Mutational analysis of a nanobody against a PylC N-terminal domain-containing protein

The target is a PylC N-terminal domain-containing protein from Mucilaginibacter, possibly represented by a single domain: MKVLITGASSAAAYQLKSKIGAQQVILGDYTDLPGVMLQSGQMIKLPEPADPAYVHKILSLCMDRGITHVYTTQQTEFELLHQANQLFEEYGINILAATDEIR

The binder is a nanobody (VHH) of 115 residues, which starts as: QVQLVESGGGLVQAGGSLRLSCAASGFTVGDYFTAWYRQAPGKEREWVAAISSLGGTTKYADSVKGRFTISRDNAKNTVYLQMNSLKPEDTAVYYCYVLMSGEYWGQGTQVTVSA

Computed backbone of the complex, before any changes:
């Protein structure tokens, strides 16, 4: 089980990382991140939700990294990925809202 | 302007092999998630194999693992499905698929495996 959590600089992402366990979590963000945040290898740059290829890039990233769960911290991310939810499920990937997990 | 054209289908005896090709135009095939799907008569379309855009990571449906291989040739802008040890249950129309801002499908190529 390996988890991607979006919104890497958000409190919600770090709370969820702590709940799940840091060894299973990769944090990601589409915004520009300081180089120090990227150095650990546990934080990655994500495609922007406005990218026309956003969904396919997230799917490919999940396949490449062995990710089985994506927790989105922004509603726009969730809505875009969830529109393709059946596709993600075919490849063994669950799309979830981070706020639902923290509650 | 995105086009996907499948070829290589046909009639083959059980245990035989076929190689399907999906020639792409209007985009660079290596930049996108691509896959093969199939649909047998009276059944829902199912995925068969997929290849990721960057690392070229492949995934297969359990029913075809060890028998089918997806690959791509970026110089020819083409995705392939090598099908070995074919079974009658592999009989279907095979579709090439690419996910960009939306889903794009080829016209399909018929594969028929006789007992």

The target site comprises two helical stretches, one bearing V55, H56, L59, S60, M63 and D64 and the other L87, E90 and Y91, together with loop residues P52, A53 and G92. Numbering is sequential along each chain and follows no antibody scheme. All structures and effects are computed, and none has been tested by experiment.

Mutations are made in the binder, and each mutant is compared with the working design, the best one so far. Initially this is the starting nanobody, which the model cannot place reliably on the target.

1. S52Y+G55K+K59R is predicted to be deleterious. All three mutations lie in CDR2, where they add an aromatic ring, add a positive charge and exchange one basic side chain for another. Neither mutant nor parent has a dependable binding mode, so contacts cannot explain the difference. The starting sequence remains the working design.

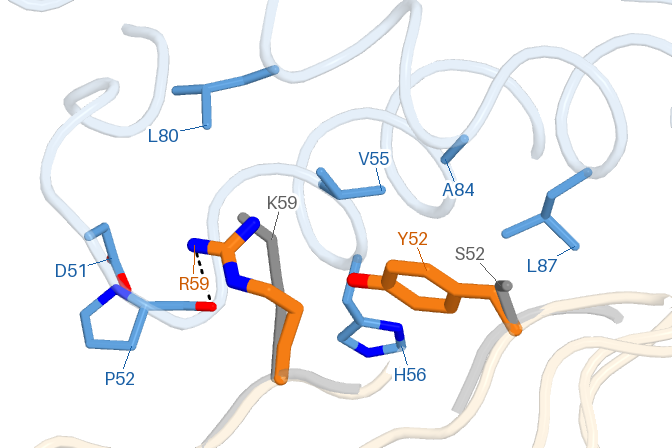
S52Y and K59R near target V55, H56 and L87, with the old binder superposed on the new pose, old side chains in gray, new ones in orange and target residues in blue. Here and below, any dashes link polar atoms that lie close in one sampled model; a bond that most other predictions lack is treated as absent in the text.

2. S101F is predicted to be neutral. A large hydrophobic ring replaces a small hydroxyl in CDR3, but the placement of the nanobody stays uncertain, and little can be learned about the position. The mutation is not kept.

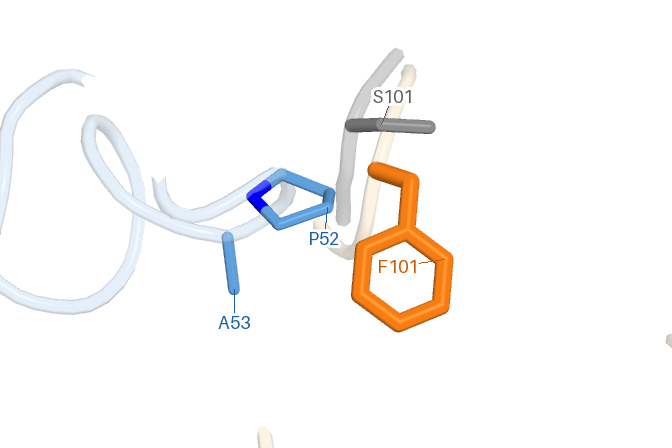
S101F beside target P52 and A53.

3. A35V is expected to hurt. The CDR1 side chain gains two methyl groups and a branch close to the backbone. Without a trustworthy complex before or after, the cause is unresolved, and alanine stays.

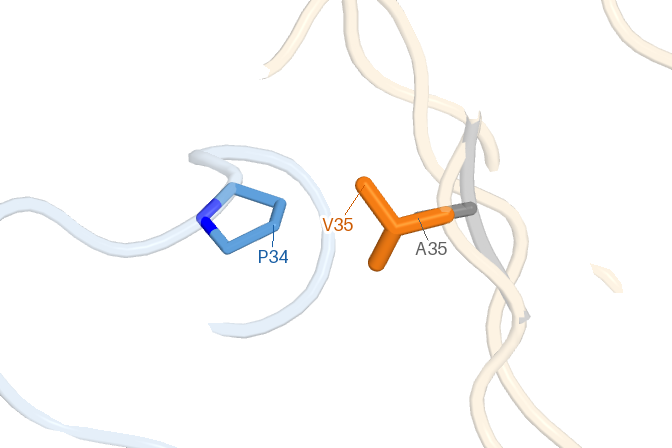
A35V near target P34, with the old binder superposed on the new pose.

4. With S52Y+K59Y+S101I, the modelled interface deteriorates. Two tyrosines in CDR2 and an isoleucine in CDR3 add surface that could be buried, yet no reliable binding mode emerges. S52Y also appears in mutant 1, though never alone, so its share of the loss is unknown. The set is discarded.

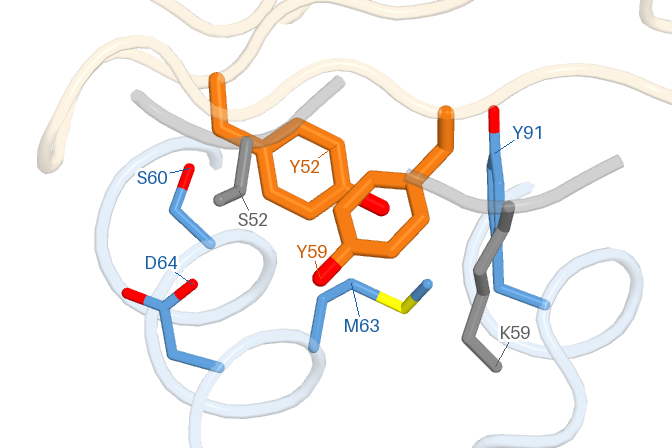
S52Y and K59Y with target S60, M63, D64 and Y91.

5. F33Y+T58S+M100Y is predicted to weaken binding. It adds a hydroxyl to a CDR1 ring, removes a methyl group in CDR2 and makes a flexible CDR3 residue aromatic. The complex is still too uncertain to interpret, and the working design is unchanged.

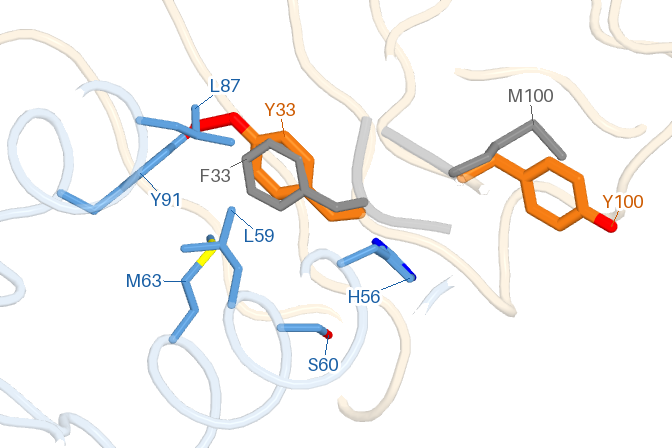
F33Y and M100Y with target H56, L59, M63, L87 and Y91.

6. Y32G+L54H+G55R is predicted to be beneficial. The nanobody now adopts a well-defined position. In CDR2, R55 lies against target D64 and hydrogen-bonds to its backbone, despite a like charge nearby on target R65. G32 in CDR1 only grazes target H56, and H54 has no persistent contact. The arginine may anchor the loop, and losing the tyrosine may clear an obstruction, but this mutant cannot separate the two. It becomes the working design.

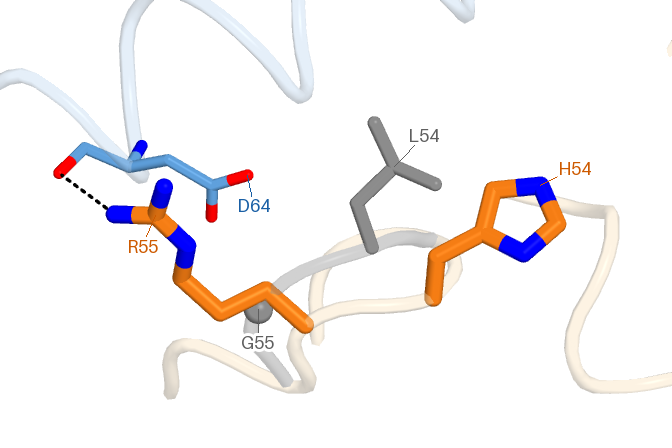
G55R and L54H near target D64.

7. A50W is predicted to be strongly deleterious. In the working design this CDR2 alanine rests against target Y91, and with tryptophan the defined binding mode disappears. Since the mutation is made alone, the likely reading is that a space suited to a methyl group cannot hold an indole. Alanine is retained.

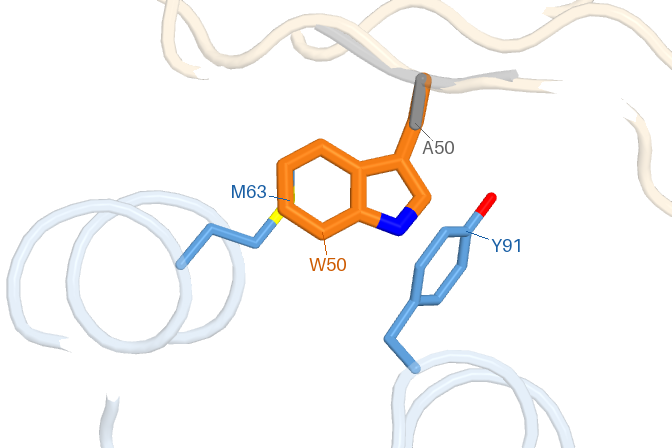
A50W with target M63 and Y91, the mutant superposed on the earlier design's pose.

8. G32D+F33E+T57S is expected to hurt badly. Binder F33 had covered a hydrophobic patch formed by target L59, M63 and Y91, while T57 in CDR2 contacted target M63 and hydrogen-bonded to target D64. The mutant can no longer be placed reliably and is dropped. Burying a carboxylate on that patch is a plausible cause, although the second acid and the lost threonine methyl may contribute.

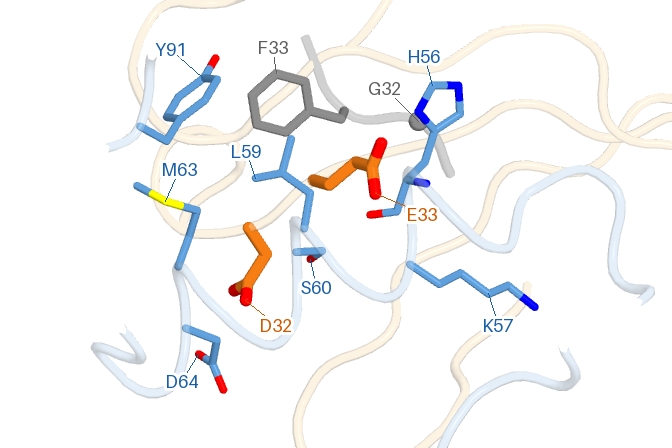
F33E and G32D with target H56, L59, M63 and Y91.

9. F33E+S52W+M100V is predicted to weaken binding greatly. Glutamate again replaces the ring on the hydrophobic patch. Tryptophan replaces binder S52, which had fitted against target S60 and M63 and hydrogen-bonded to target D64, whereas M100 had only brushed target P52, A53 and H56. Charge at 33 or bulk at 52 could account for the loss of a defined complex. None of the three is kept.

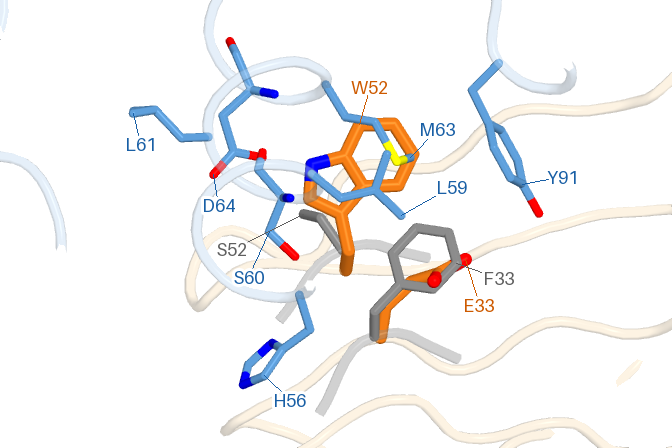
S52W and F33E with target L59, S60, M63, D64 and Y91, the mutant superposed on the earlier design's pose.

10. For G32R+S52K+Y97P, the modelled interface deteriorates sharply. No dependable binding mode survives. Lysine might seem a good partner for target D64, but it is much longer than the serine that bonded there. Arginine adds bulk near target H56, and proline, replacing a CDR3 tyrosine that skimmed target L87, may distort the backbone. The causes cannot be separated, and the mutant is set aside.

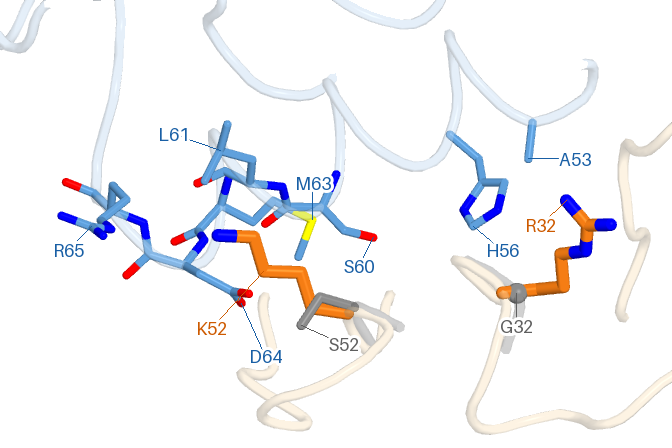
S52K and G32R with target H56, S60, M63 and D64, the mutant superposed on the earlier design's pose.

11. F33L is predicted to be neutral. Leucine keeps the contacts with target L59 and M63 but loses that with target Y91, while binder K59 gains one with target M63. The patch thus appears to accept an aliphatic side chain as readily as a ring. The working design keeps phenylalanine.

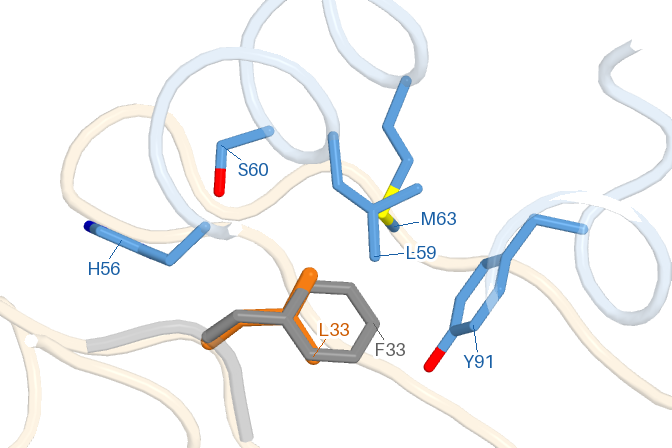
F33L with target L59, M63 and Y91.

12. F33L+I51V+Y97S is predicted to strengthen binding markedly. Here L33 reaches all of target L59, M63 and Y91. V51 in CDR2 lightly touches target M63, where isoleucine had no lasting contact, and S97 gives up the tyrosine's marginal contact with target L87. Binder S53 also settles against target H56 and gains a hydrogen bond to it. Because F33L alone changes little, the gain probably needs one or both of the other mutations, whose smaller side chains may let the nanobody seat better. All three enter the working design.

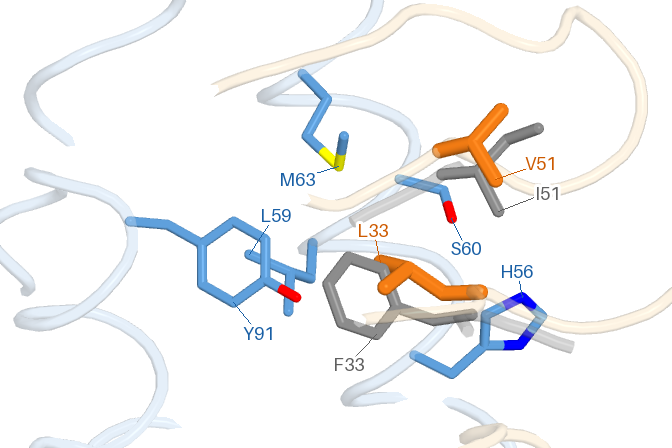
F33L and I51V with target H56, L59, M63 and Y91.

13. G32S+S53Y+L99T is predicted to be highly deleterious. Binder S53 had hydrogen-bonded to target H56 and S60, while L99 in CDR3 and, more faintly, G32 also touched that histidine. All three mutations therefore disturb the surroundings of one target residue, and the placement becomes uncertain. Tyrosine is probably too long to reproduce the serine's bonds, and threonine offers less hydrophobic surface than leucine. The mutant is rejected.

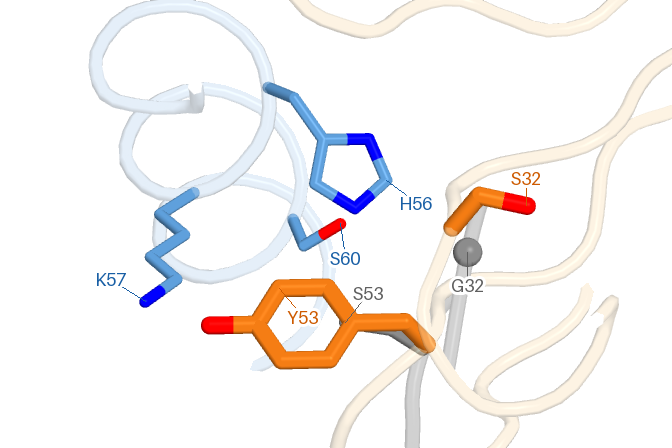
S53Y and G32S with target H56, K57 and S60.

14. L33Y+R55Y+S101F is expected to hurt severely. It replaces the leucine on the hydrophobic patch, the arginine bonded to the backbone of target D64, and a serine lying against target P52. With three new rings, the model finds no convincing complex. Phenylalanine was tolerated at 33, so any penalty there may come from the hydroxyl, but the other mutations could equally be responsible. The working design stands.

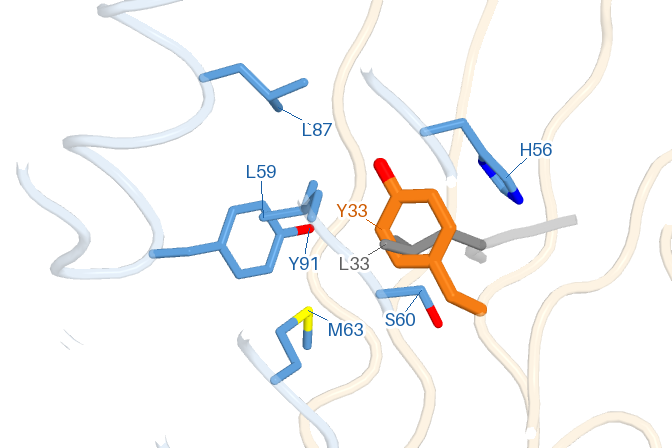
L33Y with target L59, M63, L87 and Y91.

15. S52T+T58I+M100G is predicted to weaken binding considerably. T52 preserves the serine's contacts, G100 still skims the same target residues, and I58 loses only a faint touch on target M63. Elsewhere, binder L33 loses target Y91, and S53 loses its close fit with target H56 and its backbone bond to target S60. Binder K59 gains a bond to the backbone of target Y91. A subtle shift in seating may be responsible, though these changes only partly explain so large an effect. The mutations are not adopted.

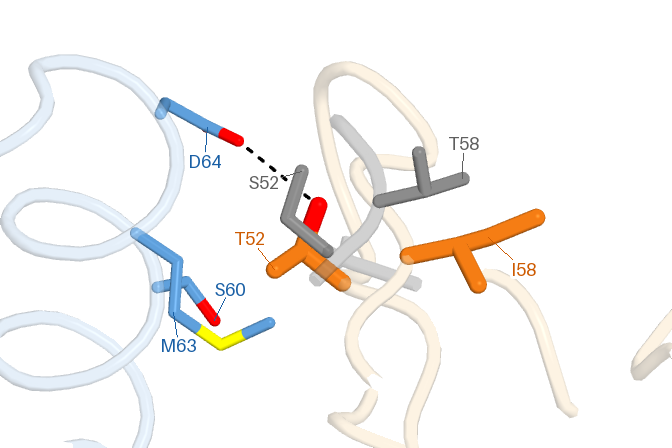
S52T and T58I with target S60, M63 and D64.

16. With A50K+R55S+T57S, the modelled interface deteriorates drastically. A long, charged side chain replaces the alanine next to target Y91, and two residues that held target D64 are shortened. The defined binding mode is lost. This fits the crowding inferred from A50W without isolating it, and the set is discarded.

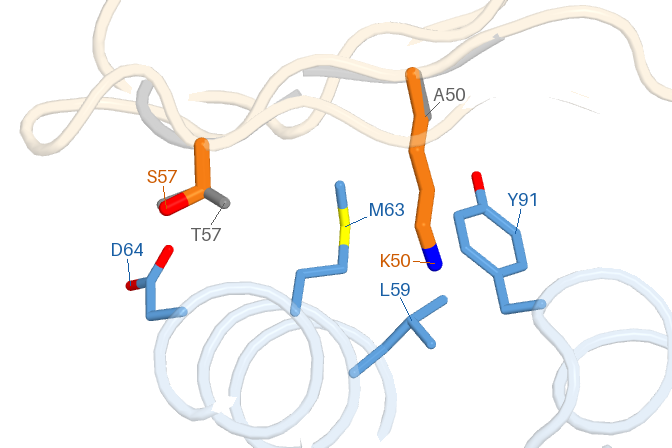
A50K and T57S with target M63, D64 and Y91, the mutant superposed on the earlier design's pose.

17. S97H is expected to help. Neither side chain has a persistent contact with the target, so the effect is presumably indirect, perhaps through the support of CDR3. Binder Y37 gains contact with target E90 and A50 with target M63, while K59 trades its contact with target Y91 for a hydrogen bond to that residue's backbone. Binder W47 loses a hydrogen bond to target Y91, and S53 its backbone bond to target S60. Histidine joins the working design.

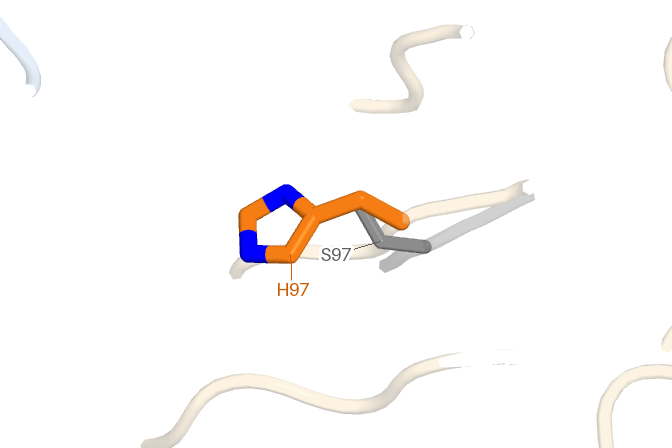
S97H, with no target residue close enough to be drawn.

18. R55G is predicted to be deleterious. Restoring the original glycine removes both the contact with target D64 and the hydrogen bond to its backbone, and nothing replaces them. This single reversion supports a contribution from the arginine, which may have supplied part of the gain in mutant 6. R55 stays.

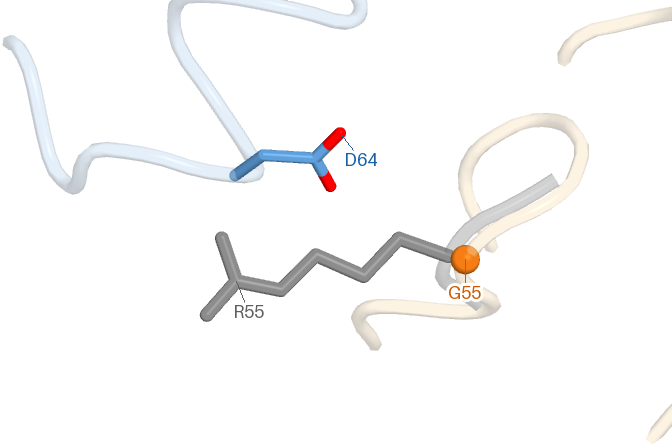
R55G beside target D64.

19. G32E+S52R+S101D is predicted to weaken binding substantially. The mutated residues do gain interactions: E32 hydrogen-bonds to target H56, and R52 forms a salt bridge with target D64 and a hydrogen bond with target S60. Binder L99 adds a backbone bond to target H56. However, S53 loses its bonds to target H56 and S60, T57 loses its bond to target D64, and D101 retains only a slight touch on target P52. The long, charged side chains appear to displace a better-fitting network of short hydroxyls, and they are not kept.

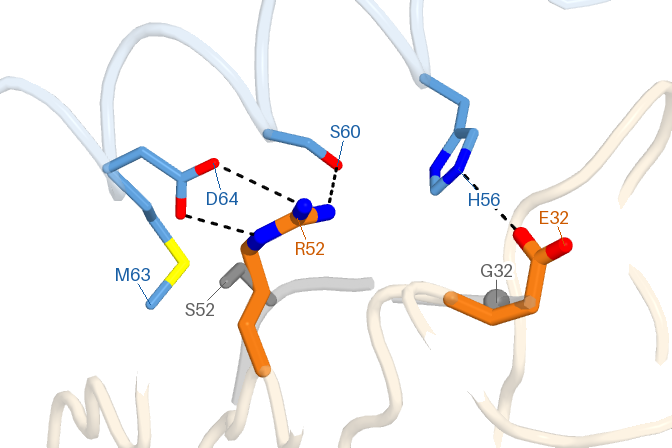
S52R and G32E with target H56, S60, M63 and D64.

The best design overall is mutant 17, which carries Y32G+F33L+I51V+L54H+G55R+Y97H relative to the start. Its interface is modelled with confidence and is predicted to be far better than the original. Its sequence is: QVQLVESGGGLVQAGGSLRLSCAASGFTVGDGLTAWYRQAPGKEREWVAAVSSHRGTTKYADSVKGRFTISRDNAKNTVYLQMNSLKPEDTAVYYCHVLMSGEYWGQGTQVTVSA

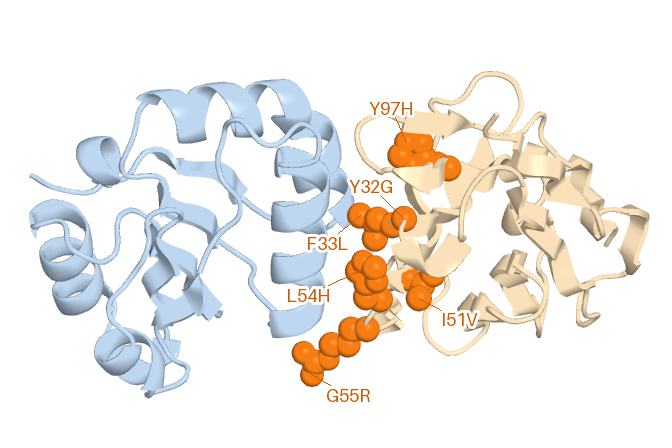
The final complex, with the target in pale blue, the binder in pale orange and the side chains that differ from the start as orange spheres.

The predictions favor a binder that covers target L59, M63 and Y91 with nonpolar side chains: leucine or phenylalanine at 33, and a small residue such as alanine at 50. Along the neighboring polar surface they favor short hydroxyl side chains in CDR2, with binder S52 and T57 bonding to target D64 and S53 to target H56 and S60. Arginine at 55 is preferred to glycine and reaches the backbone of target D64.

At one edge of the interface, binder framework residues Y37 and W47 meet target E90, and W47 and K59 engage target Y91. At the other, binder L99 lies against target V55 and H56, and S101 against target P52. Histidine is preferred to serine at 97 despite making no lasting contact.

The clearest feature to avoid is bulk at 50. The predictions also argue against glutamate at 33, large or charged residues at 52, a ring at 53 and charges at 32, although these were tested only in combination. An added salt bridge is not expected to help when it comes at the cost of the existing hydrogen bonds.